Engineer: The target is the flagellar protein FliL from Rhodobacterales, possibly just one domain of it: MGHEPPSRPTEYVPVAFVPLETLIVSLGSEASGQHLIVTAELEVDPDYAAEVTTLSPRVLDVLNSYLRVVALEELSEPTSLIRMRAQMLRRIQVVTGAGRVRDLLITQFVVN

The starting design is a 75-residue minibinder: SKDDKYIFEFNERREQVSKNKIRVRLSFLFRYKGSKKSLEAEYDDIYDADDDLSKIRAERLKEFAKKLKEFLKEQ

The two are predicted to dock like this:
């Protein structure tokens, strides 16, 4: 019986999702009138889901602080979402500790 | 210029279709405020649960970005 290695999916790793409250950030002055709206979920190891959920207010504070500082300049190019997602994920991982948050899933990203 | 106001929207919707299949719809919109012209794209596909959705999202965003560059040249 000649076998290739079994063709199976990438090892299934259990995952939980921790939803974040929607962030709304004003871009520039009130006179500019644009806002950034971000809704996201954290992809986490289920073993850490409760701890990460408890940290959600701190995560939101860090993301809000980041977005308030950088969003106006970053969003001069509408495709900056890729870079912003990476930067947001990095800051989340600093707050939550290594190995707990695997990814940031942005489900809504609106500039209007 | 940086002062040009625009609307950009990205949404992702996920739906379990079967035991190991997930429908993922990615919607993109760009329009300058005050313009009647817009660029829209929707990527609506069914994936296996073990597909790398993060890579797919990144690829779709890059695809939209390319279309947007061409769209902006036409303005």
């Amino acid at each position: 019986m000649g076998h290739e290695p079994p063709s199976r999916p990438t090892e299934y790793v259990p995952v939980a999702f921790v939803p974040l409250e929607t962030l709304i950030v004003s871009l520039g002055s009130e006179a500019s009138g644009q806002h950034l709206i971000v809704t996201a979920e954290l992809e986490v190891d289920p073993d850490y889901a409760a701890e990460v959920t408890t940290l959600s207010p701190r995560v939101l504070d860090v993301l809000n602080s980041y977005l308030r500082v950088v969003a106006l300049e970053e969003l001069s190019e509408p495709t900056s979402l890729i870079r912003m997602r990476a930067q947001m994920l990095r800051r989340i991982q600093v707050v939550t500790g290594a190995g707990r948050v695997r990814d940031l899933l942005i489900t809504q990203f609106v500039v209007n | 210029s940086k002062d040009d106001k625009y609307i950009f929207e990205f949404n992702e919707r996920r739906e379990q279709v079967s035991k190991n299949k997930i429908r993922v719809r990615l919607s993109f919109l760009f329009r300058y405020k005050g313009s009647k012209k817009s660029l829209e794209a929707e990527y609506d596909d069914i994936y296996d649960a073990d597909d790398d959705l993060s890579k797919i999202r990144a690829e779709r965003l890059k695809e939209f970005a390319k279309k947007l560059k061409e769209f902006l040249k036409e303005q």

How does it sit on the target?

Analyst: Every structure and binding effect here is computed from a predicted complex, and none is measured. The binder's first strand pairs with a target strand, with backbone hydrogen bonds from binder Phe8, Phe10 and Glu12 to target Val111, Phe109 and Thr107. The binder's first helix lies across target Pro78, Thr79, Leu81 and Ile82. This design is our baseline until a step improves on it.

Engineer: The first step makes Glu9Val and Phe10Gln in the binder's first strand. Glu9 touches target Val110, while Phe10 rests against target Leu81, Ile106 and Phe109. We are deciding what to keep, so should this variant bind worse than the baseline?

Analyst: No, it is predicted to bind about the same, and the baseline stays. Val9 still touches target Val110. Gln10 keeps the strand pairing and the Leu81 contact, and hydrogen-bonds to the target's Ile106 backbone, which may offset losing the ring.

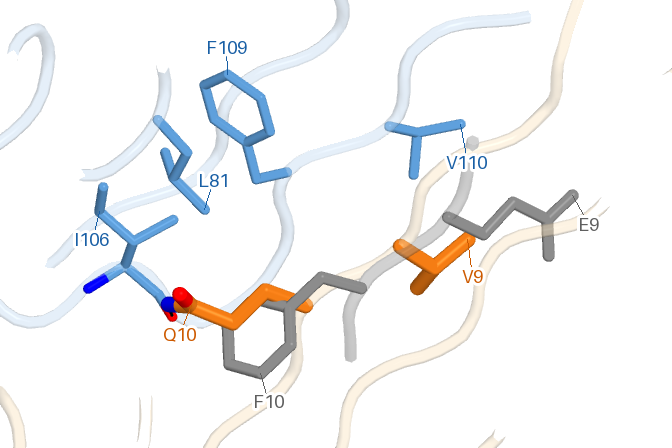
Phe10Gln and Glu9Val are shown with old side chains in gray, new ones in orange, and target Leu81, Ile106, Phe109 and Val110 in blue. In every panel, a dashed line is a polar contact in that particular model; the text counts only contacts that most of the models share.

Engineer: Next come Asn11Tyr and Ala65Trp. Binder Asn11, on the strand, grazes target Thr107 and Gln108, and Ala65, on the helix, touches target Thr79. If I order this variant, should I expect better or worse binding?

Analyst: Worse; predicted binding drops sharply. The binder cannot be placed reliably, so there are no new contacts to read. Tryptophan may be too bulky where the helix meets the target, but either mutation could be responsible.

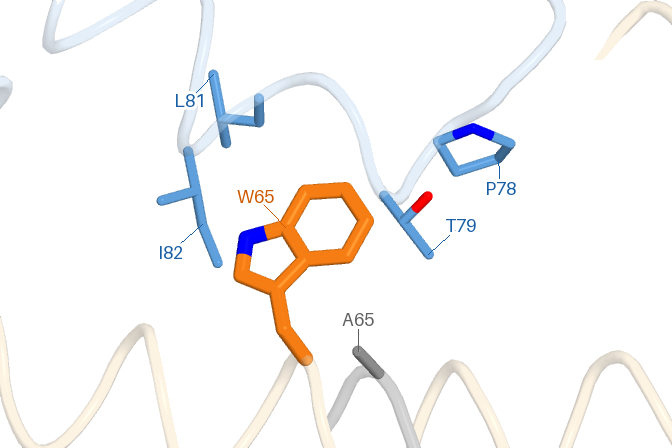
Ala65Trp is shown with target Pro78, Thr79, Leu81 and Ile82.

Engineer: Binder Tyr6, early in the first strand, touches target Pro78 and Val111 and hydrogen-bonds to Gln34 and the Leu75 backbone. Tyr6Phe would impair recognition of the target. True?

Analyst: Not true; predicted recognition improves, and this becomes the baseline. Phe6 keeps its backbone bond to target Gln34 and nestles among Leu72, Leu75, Ser76 and Val111. Without the hydroxyl, the ring probably settles more easily into this largely nonpolar patch.

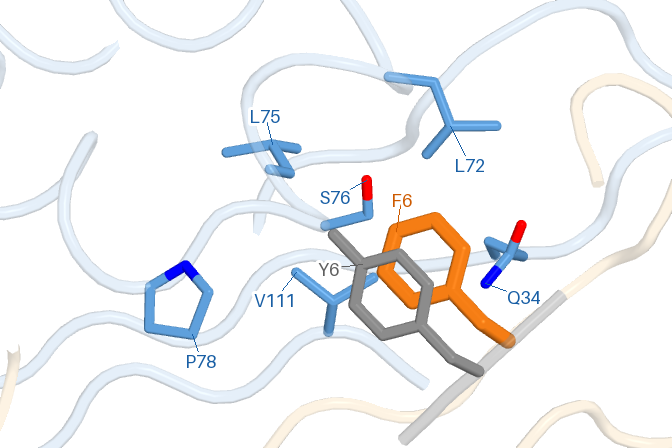
Tyr6Phe is shown with target Gln34, Leu72, Leu75, Ser76, Pro78 and Val111.

Engineer: Binder Phe10 lies against target Leu81, Ile106 and Phe109. Does the Phe10Trp variant bind more tightly than the baseline?

Analyst: No, it is predicted to bind less tightly. Trp10 keeps those partners and reaches target Arg85, but binder Phe8 and Leu61 both lose target Pro78. The larger ring may gain its reach by unsettling its neighbours.

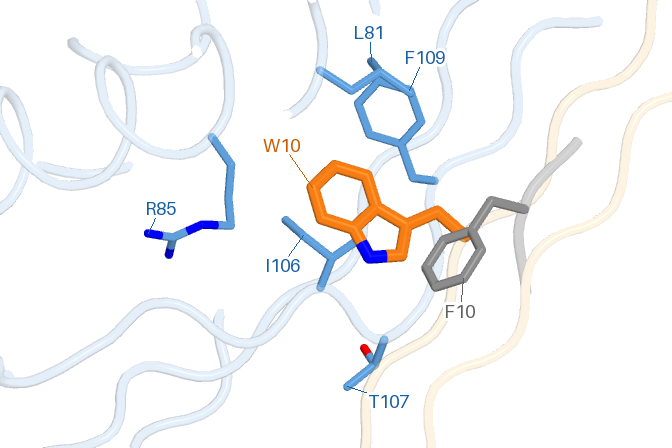
Phe10Trp is shown with target Leu81, Arg85, Ile106, Thr107 and Phe109.

Engineer: Binder Phe6 sits among target Leu72, Leu75, Ser76 and Val111, and Phe30, on the binder's second strand, only brushes Ser76. What happens to affinity with Phe6Tyr and Phe30Tyr?

Analyst: Predicted affinity holds steady, so the baseline stays. Tyr6 loses both target leucines but hydrogen-bonds to the Ser76 backbone, and Tyr30 makes no lasting contact. Tyrosine at position 6 fares worse than phenylalanine when that is the only difference, and the contacts do not clearly explain why this pair breaks even.

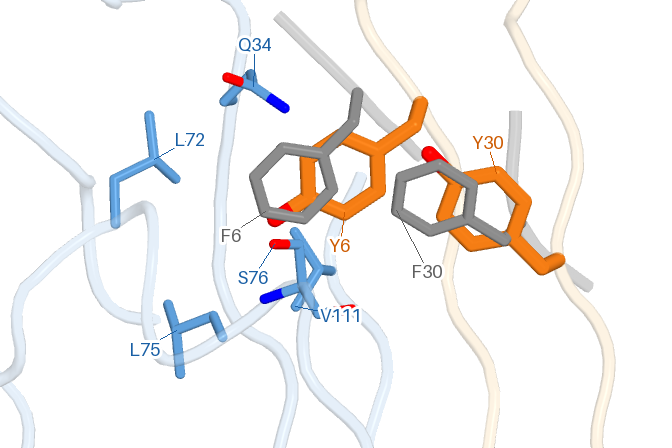
Phe6Tyr and Phe30Tyr are shown with target Gln34, Leu72, Leu75, Ser76 and Val111.

Engineer: On the binder's helix, Leu68 leans on target Pro78. Should the Leu68Gly variant bind worse than the baseline?

Analyst: Yes, it is predicted to bind worse. Gly68 hardly reaches Pro78, and binder Phe8 and Leu61 lose that proline too. Removing the side chain probably loosens the fit there, and glycine may also weaken the helix.

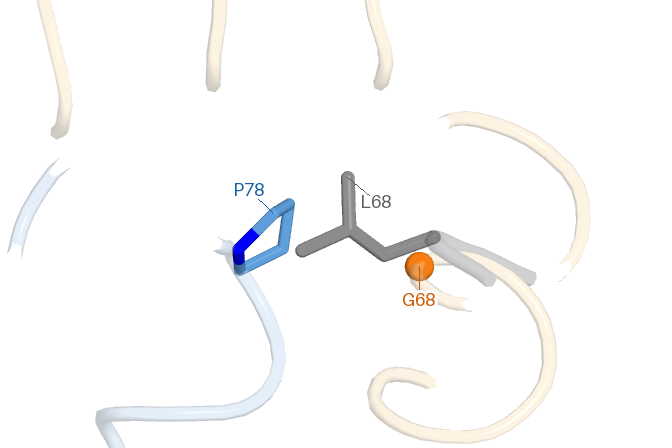
Leu68Gly is shown with target Pro78, with the old binder laid onto the new pose.

Engineer: Lys5Leu and Ala49Gln both change binder loops. Lys5 hydrogen-bonds to the target's Ser32 backbone and touches Gln34, while Ala49 grazes target Arg8. Before I order it, is this variant expected to bind better or worse?

Analyst: Much worse, by the prediction. The pose shifts: Leu5 moves to target Val111 and Asn112, and binder Phe6 leaves target Gln34 and Leu72 to pair its backbone with Val111. Lys5 may help hold the strand in register, though this step does not isolate it.

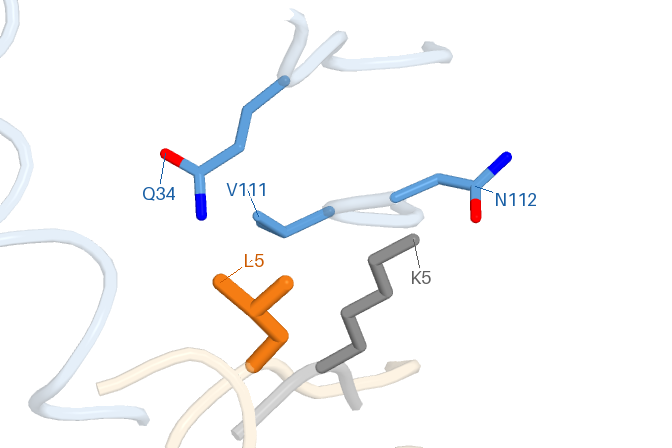
Lys5Leu is shown with target Gln34, Val111 and Asn112, with the old binder laid onto the new pose.

Engineer: Phe6Ser removes the binder ring that lies against target Leu72, Leu75, Ser76 and Val111. It would impair recognition. True?

Analyst: True, modelled recognition is impaired. Ser6 only skims target Gln34, Val111 and Asn112. A small polar side chain probably leaves the nonpolar patch uncovered.

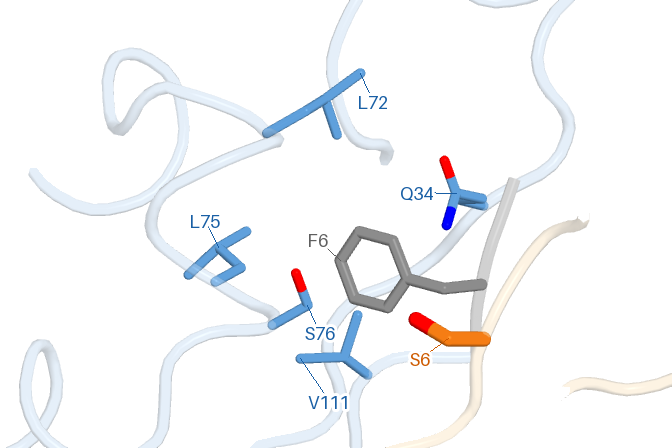
Phe6Ser is shown with target Gln34, Leu72, Leu75, Ser76 and Val111.

Engineer: Now take Phe6Glu with Phe10Gln. Binder Phe6 covers that same patch, and Phe10 meets target Leu81, Ile106 and Phe109. Does this variant bind more tightly?

Analyst: No, it is predicted to bind far less tightly, and no dependable pose emerges. Gln10 is tolerated alongside Glu9Val, so suspicion falls on placing a charge near the target's leucines. Losing both rings at once may also matter.

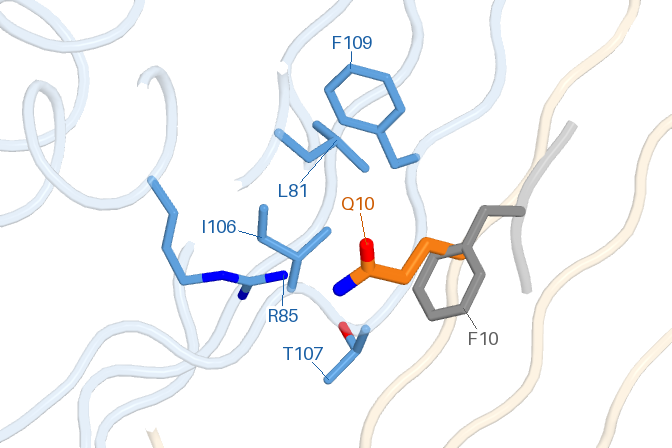
Phe10Gln is shown with target Leu81, Arg85, Ile106, Thr107 and Phe109.

Engineer: In the binder's helix, Leu61 touches target Pro78, Leu81 and Ile82, and Leu68 touches Pro78. What happens to affinity when Leu61Trp and Leu68Lys are introduced?

Analyst: Predicted affinity rises, and both mutations join the baseline. Trp61 lies against target Leu81 and Ile82. Lys68 hydrogen-bonds to target Ser76 and forms a salt bridge with Glu77. A long, positive side chain plausibly suits this polar rim, but the credit cannot be divided between the two.

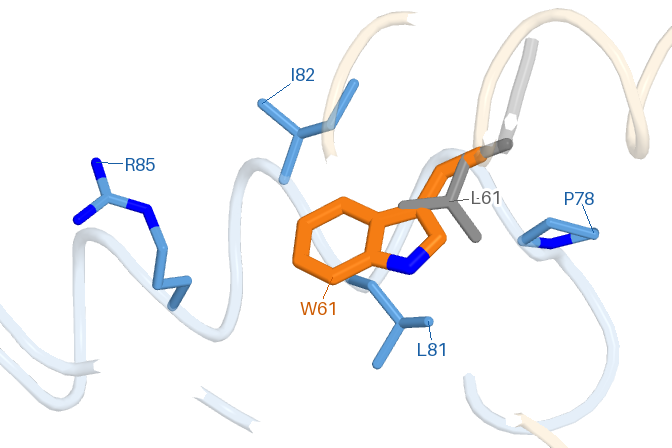
Leu61Trp is shown with target Pro78, Leu81, Ile82 and Arg85.

Engineer: Binder Phe10 now rests on target Phe109, and binder Lys68 holds Ser76 and Glu77. For deciding what to keep, should Phe10Tyr with Lys68Thr bind worse than the baseline?

Analyst: Yes, the prediction is far worse. Tyr10 keeps the strand pairing and adds target Ile106, while Thr68 touches target Pro78 and makes none of lysine's polar bonds. Threonine's shorter reach and lack of charge are a likely cost, though the hydroxyl on Tyr10 may contribute.

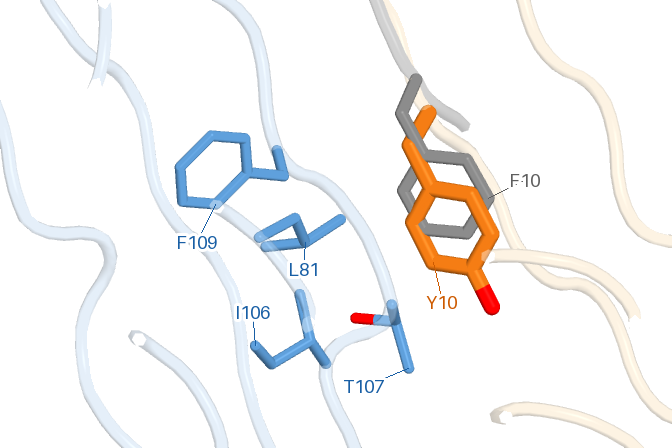
Phe10Tyr is shown with target Leu81, Ile106, Thr107 and Phe109.

Engineer: Consider Phe6His with Lys62Asp. Binder Phe6 covers the patch around target Leu72 and Leu75, and Lys62, on the helix, touches target Ile82. Would I be ordering a better or a worse binder?

Analyst: Worse; computed binding falls steeply. His6 keeps only its backbone bond to target Gln34, Asp62 has no stable partner, and binder Lys68 loses its salt bridge. Histidine may be too polar for the patch, and aspartate may disturb how the helix sits.

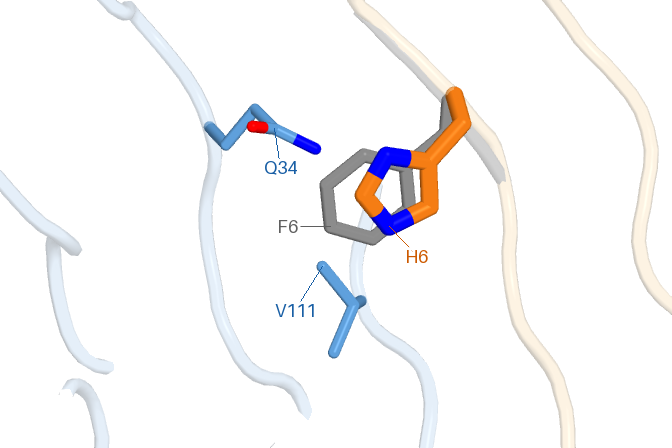
Phe6His is shown with target Gln34 and Val111, with the old binder laid onto the new pose.

Engineer: Binder Phe10 contacts target Phe109, and Asn20, in a binder loop, brushes target Tyr12. Phe10Trp with Asn20Asp would impair recognition. True?

Analyst: True, predicted recognition suffers. Trp10 adds target Ile106, and Asp20 makes no consistent contact. Further along the strand, binder Glu12 loses its backbone bond to target Thr107, and binder Arg14 its salt bridge to target Glu41. As with Phe10Trp alone, the bigger ring seems to cost contacts elsewhere.

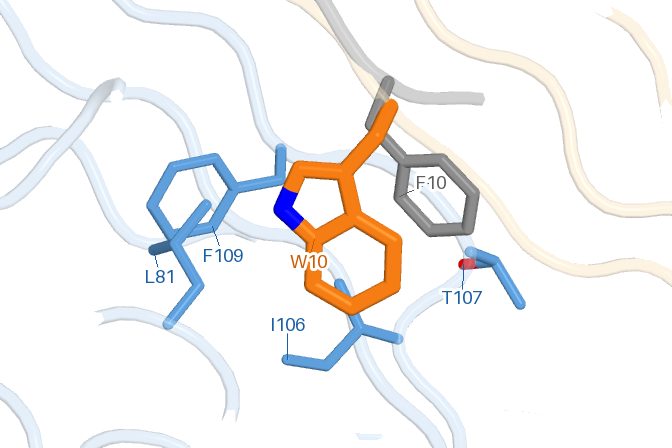
Phe10Trp is shown with target Leu81, Ile106, Thr107 and Phe109.

Engineer: Binder Asn11 grazes target Thr107 and Gln108, and binder Ala65 now sits against target Pro78. Does Asn11Ser with Ala65Phe bind more tightly than the baseline?

Analyst: No, far less tightly in the prediction. Ser11 just reaches target Thr107. Phe65 spreads over target Glu77, Pro78 and Leu81, but binder Phe64 loses Pro78, and binder Phe6 and Lys68 each lose a contact with Ser76. Bulk at position 65 may wedge the helix away, which would also fit Ala65Trp, although both steps change Asn11 too.

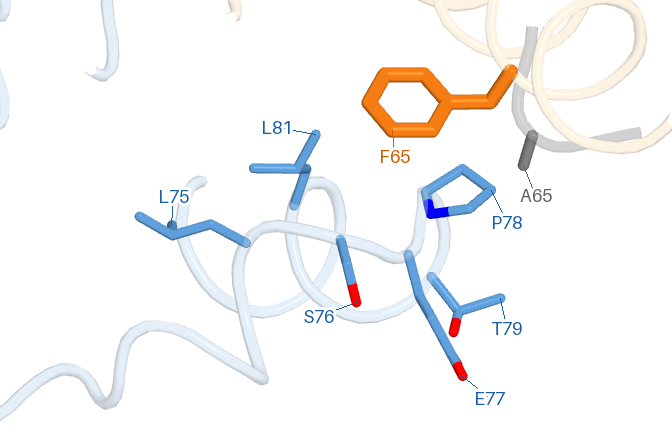
Ala65Phe is shown with target Leu75, Ser76, Glu77, Pro78, Thr79 and Leu81.

Engineer: On the binder's helix, Arg57 touches target Leu105, and Trp61 covers target Leu81 and Ile82. What happens to affinity with Arg57Phe and Trp61Thr?

Analyst: Modelled affinity rises, and both are carried forward. Phe57 takes over target Leu81 and Ile82 and reaches Arg85, while Thr61 fits against Pro78 and Ile82. Binder Phe10 regains target Leu81 and Ile106, though some polar bonds go, including binder Arg14's bridge to Glu41. The ring may fit better one helical turn earlier, with threonine making room, but neither mutation is tested alone.

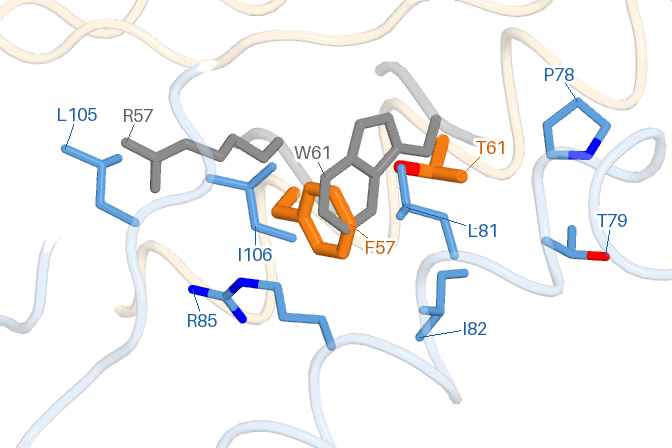
Trp61Thr and Arg57Phe are shown with target Pro78, Leu81, Ile82, Arg85, Leu105 and Ile106.

Engineer: Binder Glu9 touches target Val110, and Ala49, in its loop, now touches target Tyr12. Should Glu9Lys with Ala49Leu bind worse than the baseline?

Analyst: No, it is expected to bind about the same, so the baseline stays. Lys9 still meets Val110, and Leu49 only skims Tyr12. Since glutamate, valine and lysine all reach Val110, charge at position 9 seems to matter little.

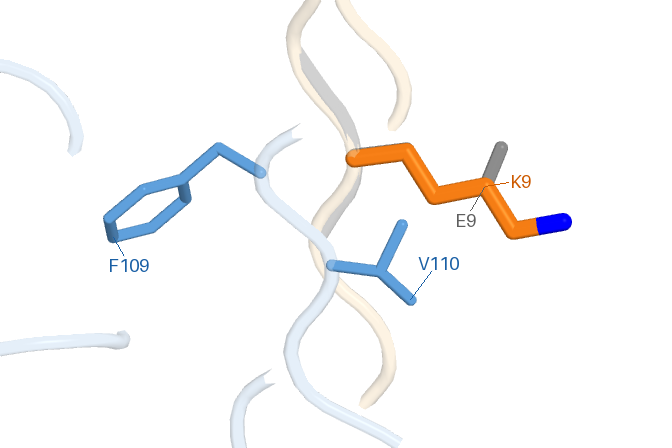
Glu9Lys is shown with target Phe109 and Val110.

Engineer: Which design comes out best overall?

Analyst: The one carrying Tyr6Phe, Arg57Phe, Leu61Thr and Leu68Lys relative to the start. It is predicted to bind far better than the starting design, and its interface is modelled with confidence. Its sequence is: SKDDKFIFEFNERREQVSKNKIRVRLSFLFRYKGSKKSLEAEYDDIYDADDDLSKIFAERTKEFAKKKKEFLKEQ

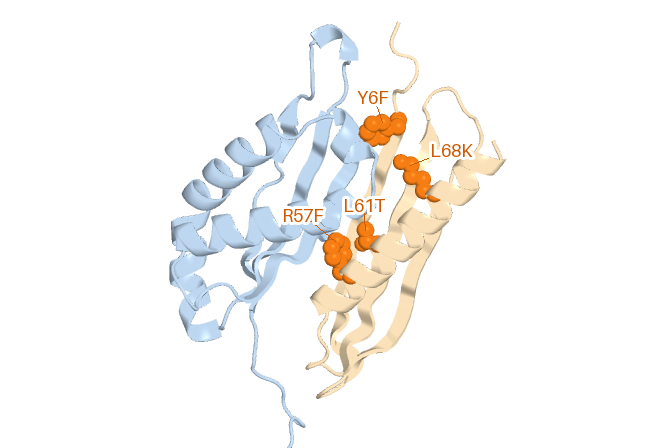
The whole final complex is shown with the target in pale blue, the binder in pale orange, and side chains that differ from the start as orange spheres.

Engineer: So what does this target want from a binder?

Analyst: The predictions favor a strand that pairs with target Phe109 and Val111 and carries phenylalanines at binder positions 6, 8 and 10. The case is clearest for Phe6, against target Leu72, Leu75 and Val111, whereas Phe8 is supported only by its contacts. Position 9 appears tolerant, and Lys5 seems worth keeping for its bond to target Ser32.

On the binder's helix, they favor an aromatic ring at 57 with a small residue at 61 to cover target Leu81, Ile82 and Pro78, alanine at 65, and lysine at 68 to reach target Ser76 and Glu77. These preferences come from paired mutations, so each is less certain on its own.

They disfavor serine at binder position 6, tryptophan at 10 and glycine at 68. Paired mutations also argue against glutamate or histidine at 6, large rings at 65 and threonine at 68. A bigger side chain can touch more of this target and still lower predicted binding, probably because it displaces its neighbours.